# Nanobody variants against DivIVA

The nanobody covers a surface where helices lie beside a short strand and its adjoining loops, mixing hydrophobic patches with charged side chains. This surface belongs to the cell division protein DivIVA from unclassified Candidatus Rokubacteria, possibly a single domain of it. All structures and binding outcomes here come from computation, not measurement.

Target sequence: MADRYFNPADVEALIPELTAVMERIRDARRDVMAVEERMKTEQQRITMAGGAAFDRDAWRADQERRERLIERMRTGLEAITRLGGVTKDLDLGLVDFPHMREGREVNLCWKFGEKAIGYWHGLDEGYAGRKPL

Starting nanobody: EVQLVESGGGLVQPGGSLTLSCAASGSLLFFNAIAWYRQAPGKKRELVAGIINFINTKYMDSVKGRFTISRDNAKNSVYLQMNSLRAEDTAVYYCAAGRSGHFLPGSSPDYWGQGTLVTVSS

Structure prediction before any mutation:
């Protein structure tokens, strides 16, 4: 059982914050992948050059940036959890909220970009099984 | 394309401990869920422990308090620390990853490792 249940109005009040937080998480995730690709490419270049052209300061800066971006993702996901949501999918930007519908525990389903809460699904279903409220 | 490779399985006495590792060939940050499953002889594969988006962990009831799932983003790896092992924990253990955080009957993990055998016996 969930610690708290939400009605649609409760979650709709959170949408501005959910949107801002999810955007930051998704941006950080894309930026981590870009940093990882840059570091991979640089490592290959240095290996072919026998280490002669290694820029230690640039590599250290990339390591530090990667760590900061990962922490930004973690902080954002924790913020959604503190709001009562369970993040389910970062590609679609899905967050579920526990809801009681006709005596049955279900999820209210929010997708990044939606301006209202219009859908629910069962605990054993995902985005494809969403039903209108 | 991602490959998952498990390691750390072996023979251990009851009450003993093992650490399983799962290394990924691609970034685990791409996946919304990472989990360990197991399959004992003659039984269905079952979820043992999972992490959804770094912080939301789940455990099957029989392993709560004995097993701990964790991830190391710097090493691109996921671990299962298994303590107080019992004969019932004998199984092939699989690492799995999914683009969805829904480990439901209709939402199977997208990627599976080959498995590592854990045997708990005197």
């Amino acid at each position: 059982m969930a610690d708290r249940y939400f009605n649609p109005a409760d979650v709709e009040a959170l949408i501005p914050e959910l949107t801002a937080v999810m955007e930051r998480i998704r941006d950080a995730r894309r930026d981590v992948m870009a940093v990882e690709e840059r570091m991979k490419t640089e490592q290959q270049r240095i290996t072919m050059a026998g280490g002669a052209a290694f820029d230690r300061d640039a590599w250290r800066a990339d390591q530090e940036r990667r760590e900061r971006l990962i922490e930004r993702m973690r902080t954002g996901l924790e913020a959604i959890t503190r709001l009562g949501g369970v993040t389910k999918d970062l590609d679609l930007g899905l967050v579920d909220f526990p809801h009681m519908r006709e005596g049955r525990e279900v999820n209210l389903c929010w997708k990044f970009g939606e301006k209202a809460i219009g859908y629910w699904h069962g605990l054993d279903e995902g985005y494809a099984g969403r039903k209108p409220l | 394309e991602v490959q998952l490779v498990e390691s750390g399985g072996g023979l251990v006495q009851p009450g003993g401990s093992l650490t399983l590792s799962c290394a990924a060939s691609g970034s685990l940050l791409f996946f919304n869920a990472i989990a360990w499953y197991r399959q004992a002889p003659g039984k269905k594969r079952e979820l043992v422990a999972g992490i959804i988006n770094f912080i939301n962990t789940k455990y099957m009831d029989s392993v709560k308090g004995r097993f701990t799932i964790s991830r190391d983003n710097a090493k691109n790896s996921v671990y299962l620390q298994m303590n107080s092992l019992r004969a019932e924990d004998t199984a092939v253990y699989y690492c799995a990853a999914g683009r969805s955080g829904h480990f439901l009957p209709g939402s199977s993990p997208d990627y599976w490792g080959q498995g590592t055998l854990v045997t708990v016996s005197s």

Numbering runs sequentially along each chain and follows no antibody scheme. Residues belong to the nanobody unless marked as the target's. Each variant is built on and ranked against the baseline, the best design so far.

## I52E, S100R and L104Y

I52 in CDR2 grazes target T87. In CDR3, S100 grazes target K88 and D89, while L104 has no regular partner. In our computational screen, these swaps are predicted to weaken binding greatly. No reliable pose emerges; two new charges near the target's strand may be hard to accommodate.

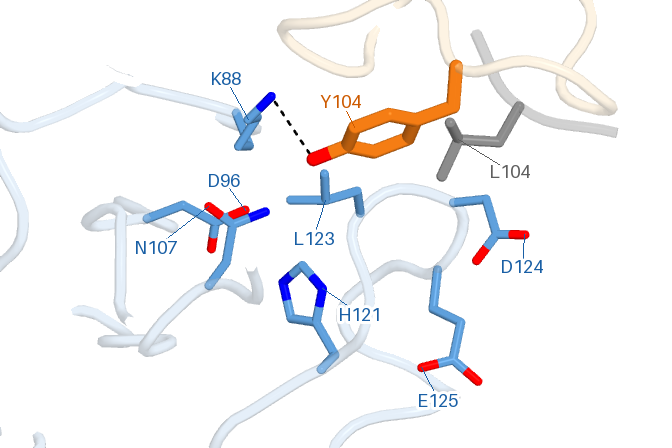
L104Y near target K88, L123 and D124, with the old side chain gray, the new one orange and target residues blue. The close-ups each come from a single predicted structure, whose polar contacts are dashed; the text counts only contacts that most of the models share.

## F30L, I52R and S100T

F30 in CDR1 rests on target M33 and hydrogen-bonds through its backbone to target R29; I52 and S100 skim the strand. Predicted binding deteriorates sharply versus the baseline. The pose is uncertain, though R52 might be repelled by target K88.

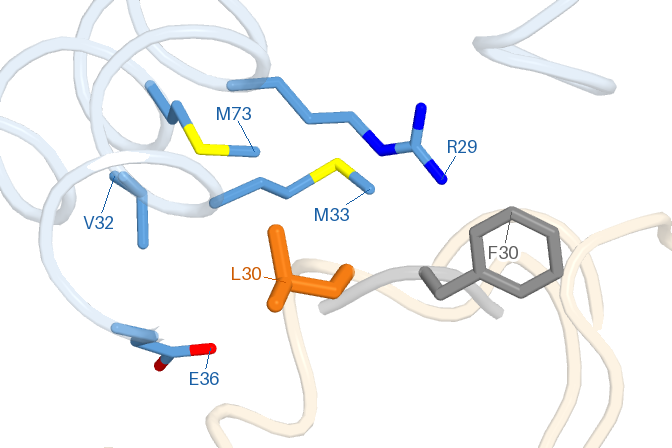
F30L beside target R29, V32 and M33.

## F30Y, N53Y and R99Y

F30 lies against target M33, and CDR3's R99 forms a salt bridge with target D91. CDR2's N53 touches target L77 and T87, hydrogen-bonding to the latter's backbone. With these swaps, affinity is expected to fall steeply. The new contacts are unresolved, but crowding by Y53 and loss of the charge pair are plausible causes.

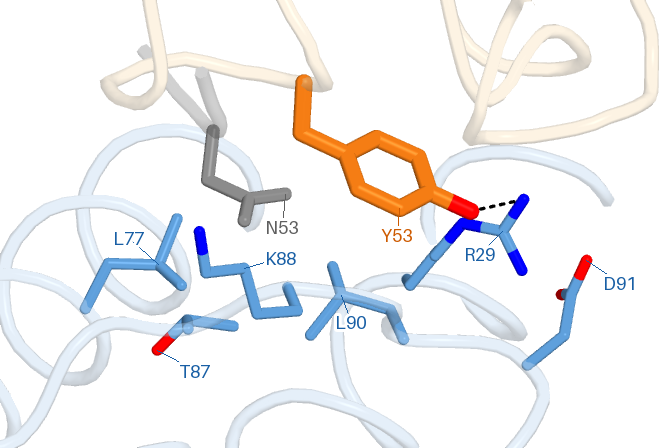
N53Y among target L77, T87 and K88.

## N53K, I55Y and N56M

Within CDR2, N53 meets target L77 and T87, I55 meets target L77 and E78, and N56 brushes target T81 and V86. The screen predicts much weaker binding. The variant cannot be placed reliably, perhaps because three larger side chains overfill the space between helix and strand.

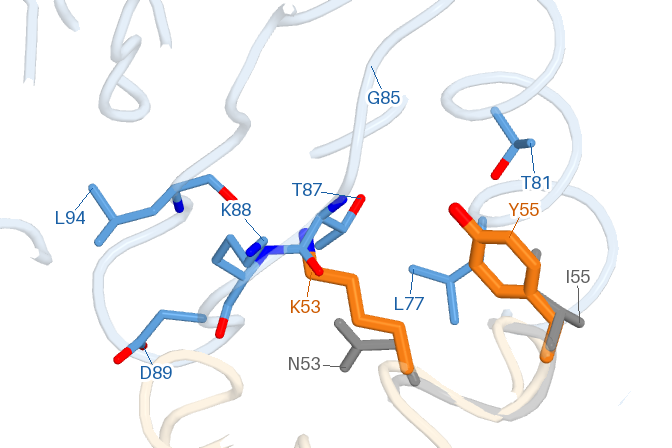
N53K and I55Y, overlaid on the baseline pose, near target L77, T81 and T87.

## G106F

G106 in CDR3 makes no lasting contact with the target. Modelled binding deteriorates versus the baseline. No dependable pose results, and contacts do not explain the loss; the loop may rely on glycine's flexibility in this background.

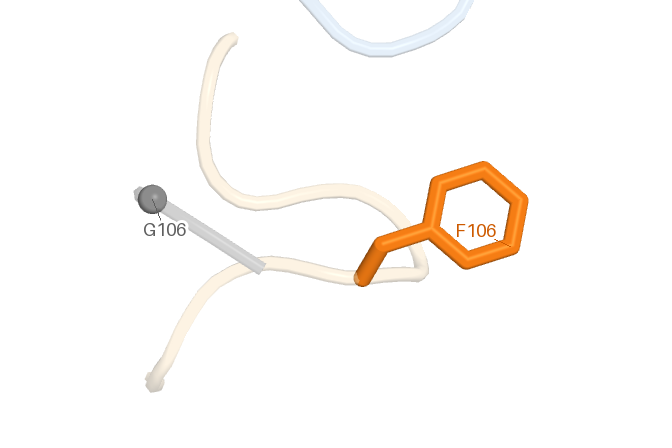
G106F, overlaid on the baseline pose, with no target residue close enough to draw.

## N32V, R99N and L104F

CDR1's N32 sits against target K88 and D89 and hydrogen-bonds to the backbone of target L90. R99 pairs with target D91, while L104 lacks a stable contact. Affinity is expected to drop sharply. The pose is unresolved, but valine's side chain cannot hydrogen-bond and asparagine cannot form a salt bridge, so either loss could contribute.

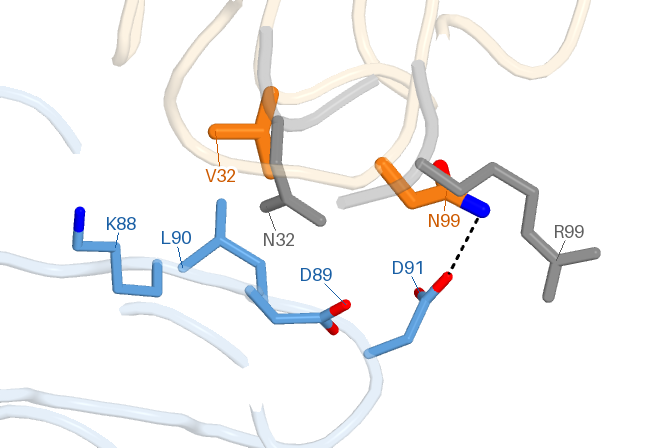
N32V and R99N beside target K88 through D91.

## L29R, I55V and S100V

CDR1's L29 nestles against target V32 and I70, I55 rests on target L77 and E78, and S100 skims target K88 and D89. These swaps are predicted to weaken binding severely. No convincing complex emerges; placing arginine's charge on a hydrophobic patch is one likely cost.

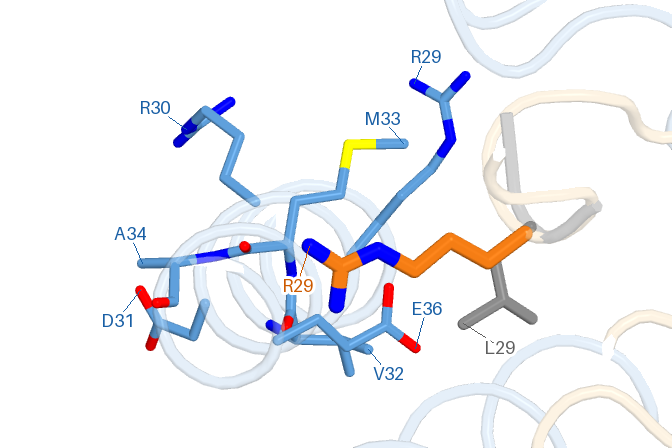
L29R, overlaid on the baseline pose, near target V32, M33 and E36.

## F54Q, N56L and S100Q

CDR2's F54 covers target M73, R74 and L77, while N56 and S100 touch the target only lightly. Computed binding falls far below the baseline. The pose is uncertain, but polar glutamine may be a poor cover for this largely hydrophobic stretch of helix.

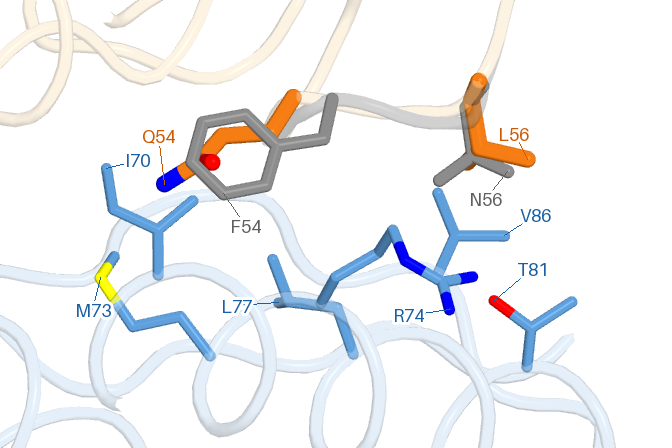
F54Q and N56L, overlaid on the baseline pose, near target M73, L77 and V86.

## N53A

N53 lies against target L77 and T87, with a hydrogen bond to the latter's backbone. With alanine here, affinity is expected to rise greatly, and this variant becomes the baseline.

A53 fits against target T87 and K88. N56 takes over the backbone hydrogen bond, and N32 gains bonds to target D89 and D91. Some contacts go, including those of G101 and H102 with target K88. A small side chain probably lets the nanobody settle better against the strand, consistent with the losses in variants carrying tyrosine or lysine here.

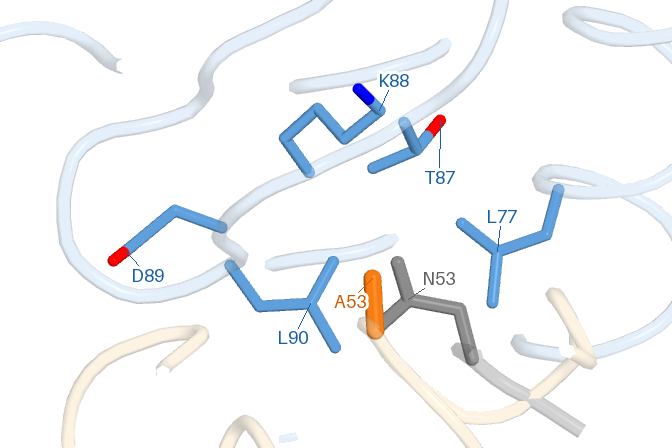
N53A among target L77, T87, K88 and L90.

## F30R, F54L and G106F

F30 contacts target R29 and M33, F54 now spans target I70, M73, R74 and L77, and G106 has no regular partner. Our screen predicts stronger binding, and all three swaps enter the baseline.

The nanobody's R30 keeps target M33, L54 keeps target M73 and L77, and F106 makes no consistent contact. A53 now reaches target L90, while N32 trades its bonds to target D89 and D91 for one to the backbone of target K88. No single swap can be credited, although G106F, unfavorable alone earlier, appears tolerated in this setting.

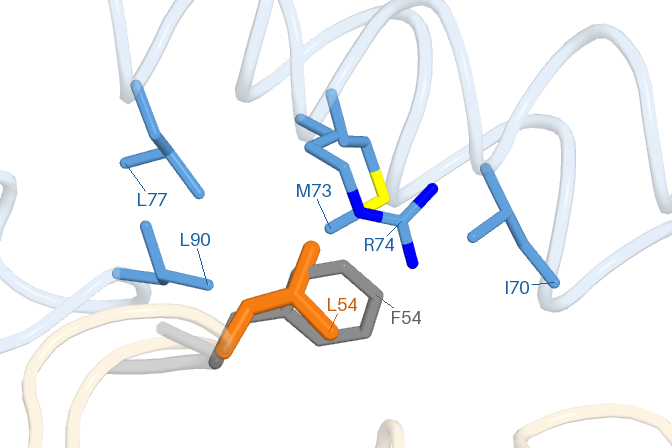
F54L facing target I70, M73, R74 and L77.

## R30P, F103T and L104F

The nanobody's R30 leans on target M33. In CDR3, F103 grazes target G126 and Y127, and L104 has no firm contact. Predicted binding improves over the baseline, so these swaps carry forward.

P30 keeps target M33 and restores the backbone hydrogen bond to target R29. Neither T103 nor F104 holds a contact, but N32 regains its bond to target D91 and H102 reaches target L92. Proline may stiffen CDR1 in a useful shape, though its effect is not isolated.

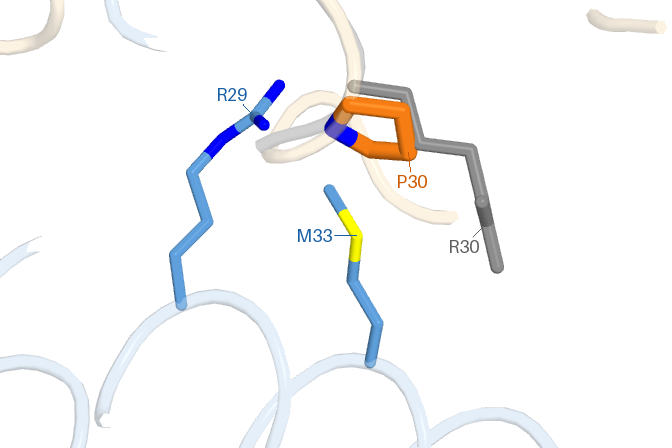
R30P beside target R29 and M33.

## N56S, G101Y and H102L

N56 touches target V86 and bonds to the backbone of target T87. In CDR3, the G101 and H102 backbones bond to target D89, and H102 also lies against target L92, L94 and Y127. With these swaps, affinity is expected to decrease greatly.

Y101 keeps its bond and meets target K88, but S56 only brushes the strand and L102 loses its hold. Those two losses probably outweigh anything the tyrosine adds.

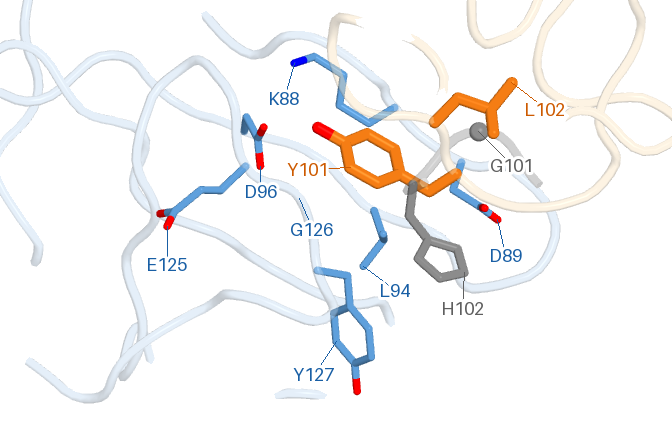
H102L and G101Y near target K88, D89, L94 and Y127.

## L54V

L54 bridges target M73 and L77. In the screen, valine is predicted to weaken binding. V54 retains only target L77, and contacts with target L90 and L94 lapse elsewhere. Valine seems too short to span the helical patch, so hydrophobic character alone is unlikely to suffice.

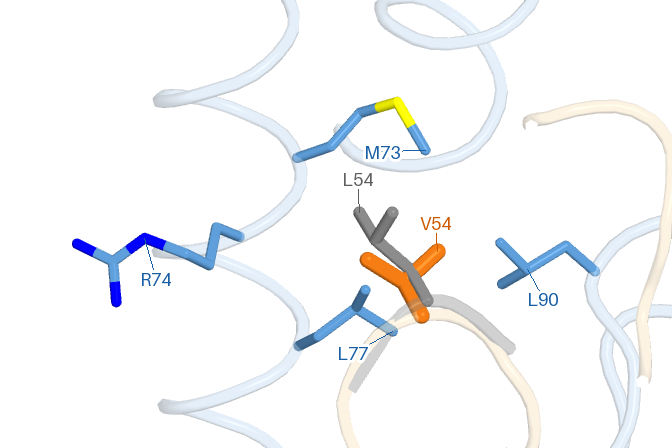
L54V facing target M73 and L77.

## F106Y

In the current baseline, F106 rests on target D124 and E125. Modelled binding holds about steady, and the baseline keeps phenylalanine. Y106 retains target D124, while H102 gains a bond to the backbone of target Y127. The added hydroxyl apparently offers no net benefit beside this acidic loop.

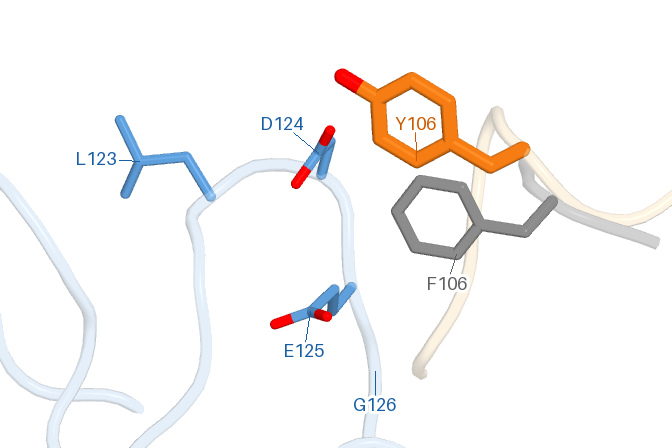
F106Y beside target L123 through G126.

## F31Y, I55R and G101L

CDR1's F31 grazes target R29, I55 sits on target L77 and E78, and G101 bonds through its backbone to target D89. Affinity is expected to fall steeply.

The pose shifts: Y31 and R55 make only glancing contacts, L101 holds none, and L54 leaves target M73. The larger side chains may unseat the loops, though their separate effects are unknown.

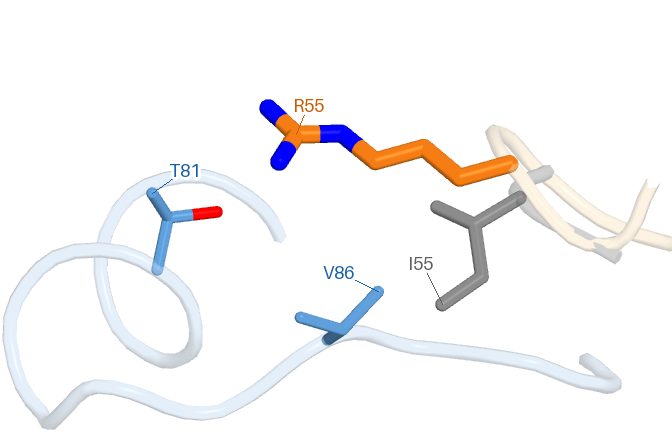
I55R near target T81 and V86, with the baseline overlaid on the new pose.

## F31E

F31 has only a light contact with target R29. The screen predicts much weaker binding with glutamate.

E31 forms a salt bridge with target R29 and touches target M73 and L90, but the nanobody moves. S27 loses its hydrogen bond to target E36, L29 leaves target V32, and P30 loses its bond to target R29. The new charge pair appears to cost CDR1 its wider fit.

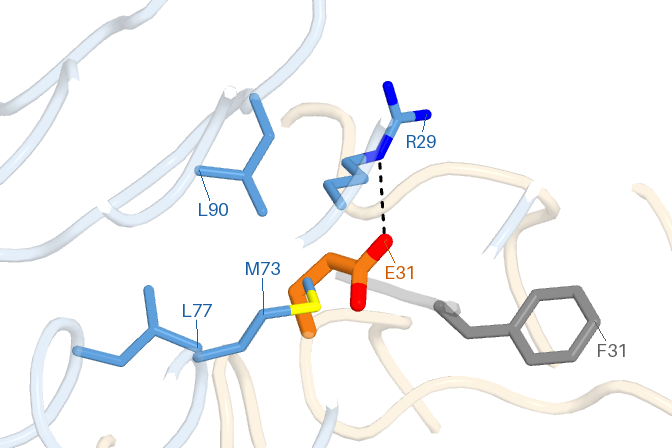
F31E near target R29, M73 and L90, with the baseline overlaid on the new pose.

## The highest-ranked design

The best design carries F30P, N53A, F54L, F103T, L104F and G106F. It is predicted to bind far better than the start, with a confidently modelled interface.

Final sequence: EVQLVESGGGLVQPGGSLTLSCAASGSLLPFNAIAWYRQAPGKKRELVAGIIALINTKYMDSVKGRFTISRDNAKNSVYLQMNSLRAEDTAVYYCAAGRSGHTFPFSSPDYWGQGTLVTVSS

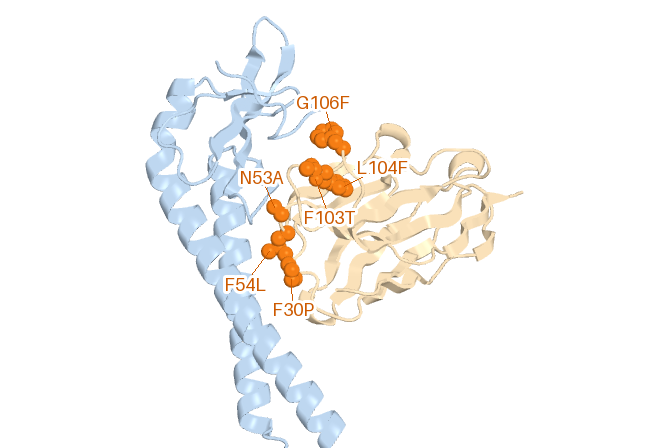
The whole final complex, with the target pale blue, the nanobody pale orange and side chains that differ from the start as orange spheres.

## What this target wants from a binder

The predictions most clearly favor a small residue at 53, where alanine fits against target T87, K88 and L90. Beside it, they favor hydrophobic side chains with enough reach: L54 across target M73 and L77, and I55 on target L77 and E78. In CDR1, L29 and P30 cover target V32, M33 and I70.

Around this packing, the favored design uses neutral hydrogen-bonding groups: S27 to target E36, N32 to target L90 and D91, N56 to the backbone of target T87, and the G101 and H102 backbones to target D89. H102 also packs against target L92, L94 and Y127, and position 106 accepts phenylalanine or tyrosine.

Single swaps argue against valine at 54 and glutamate at 31, even with its salt bridge. Combined swaps suggest, less firmly, avoiding bulk at 53 and 101, charge at 29, 52 and 55, and replacement of N32, N56 or H102.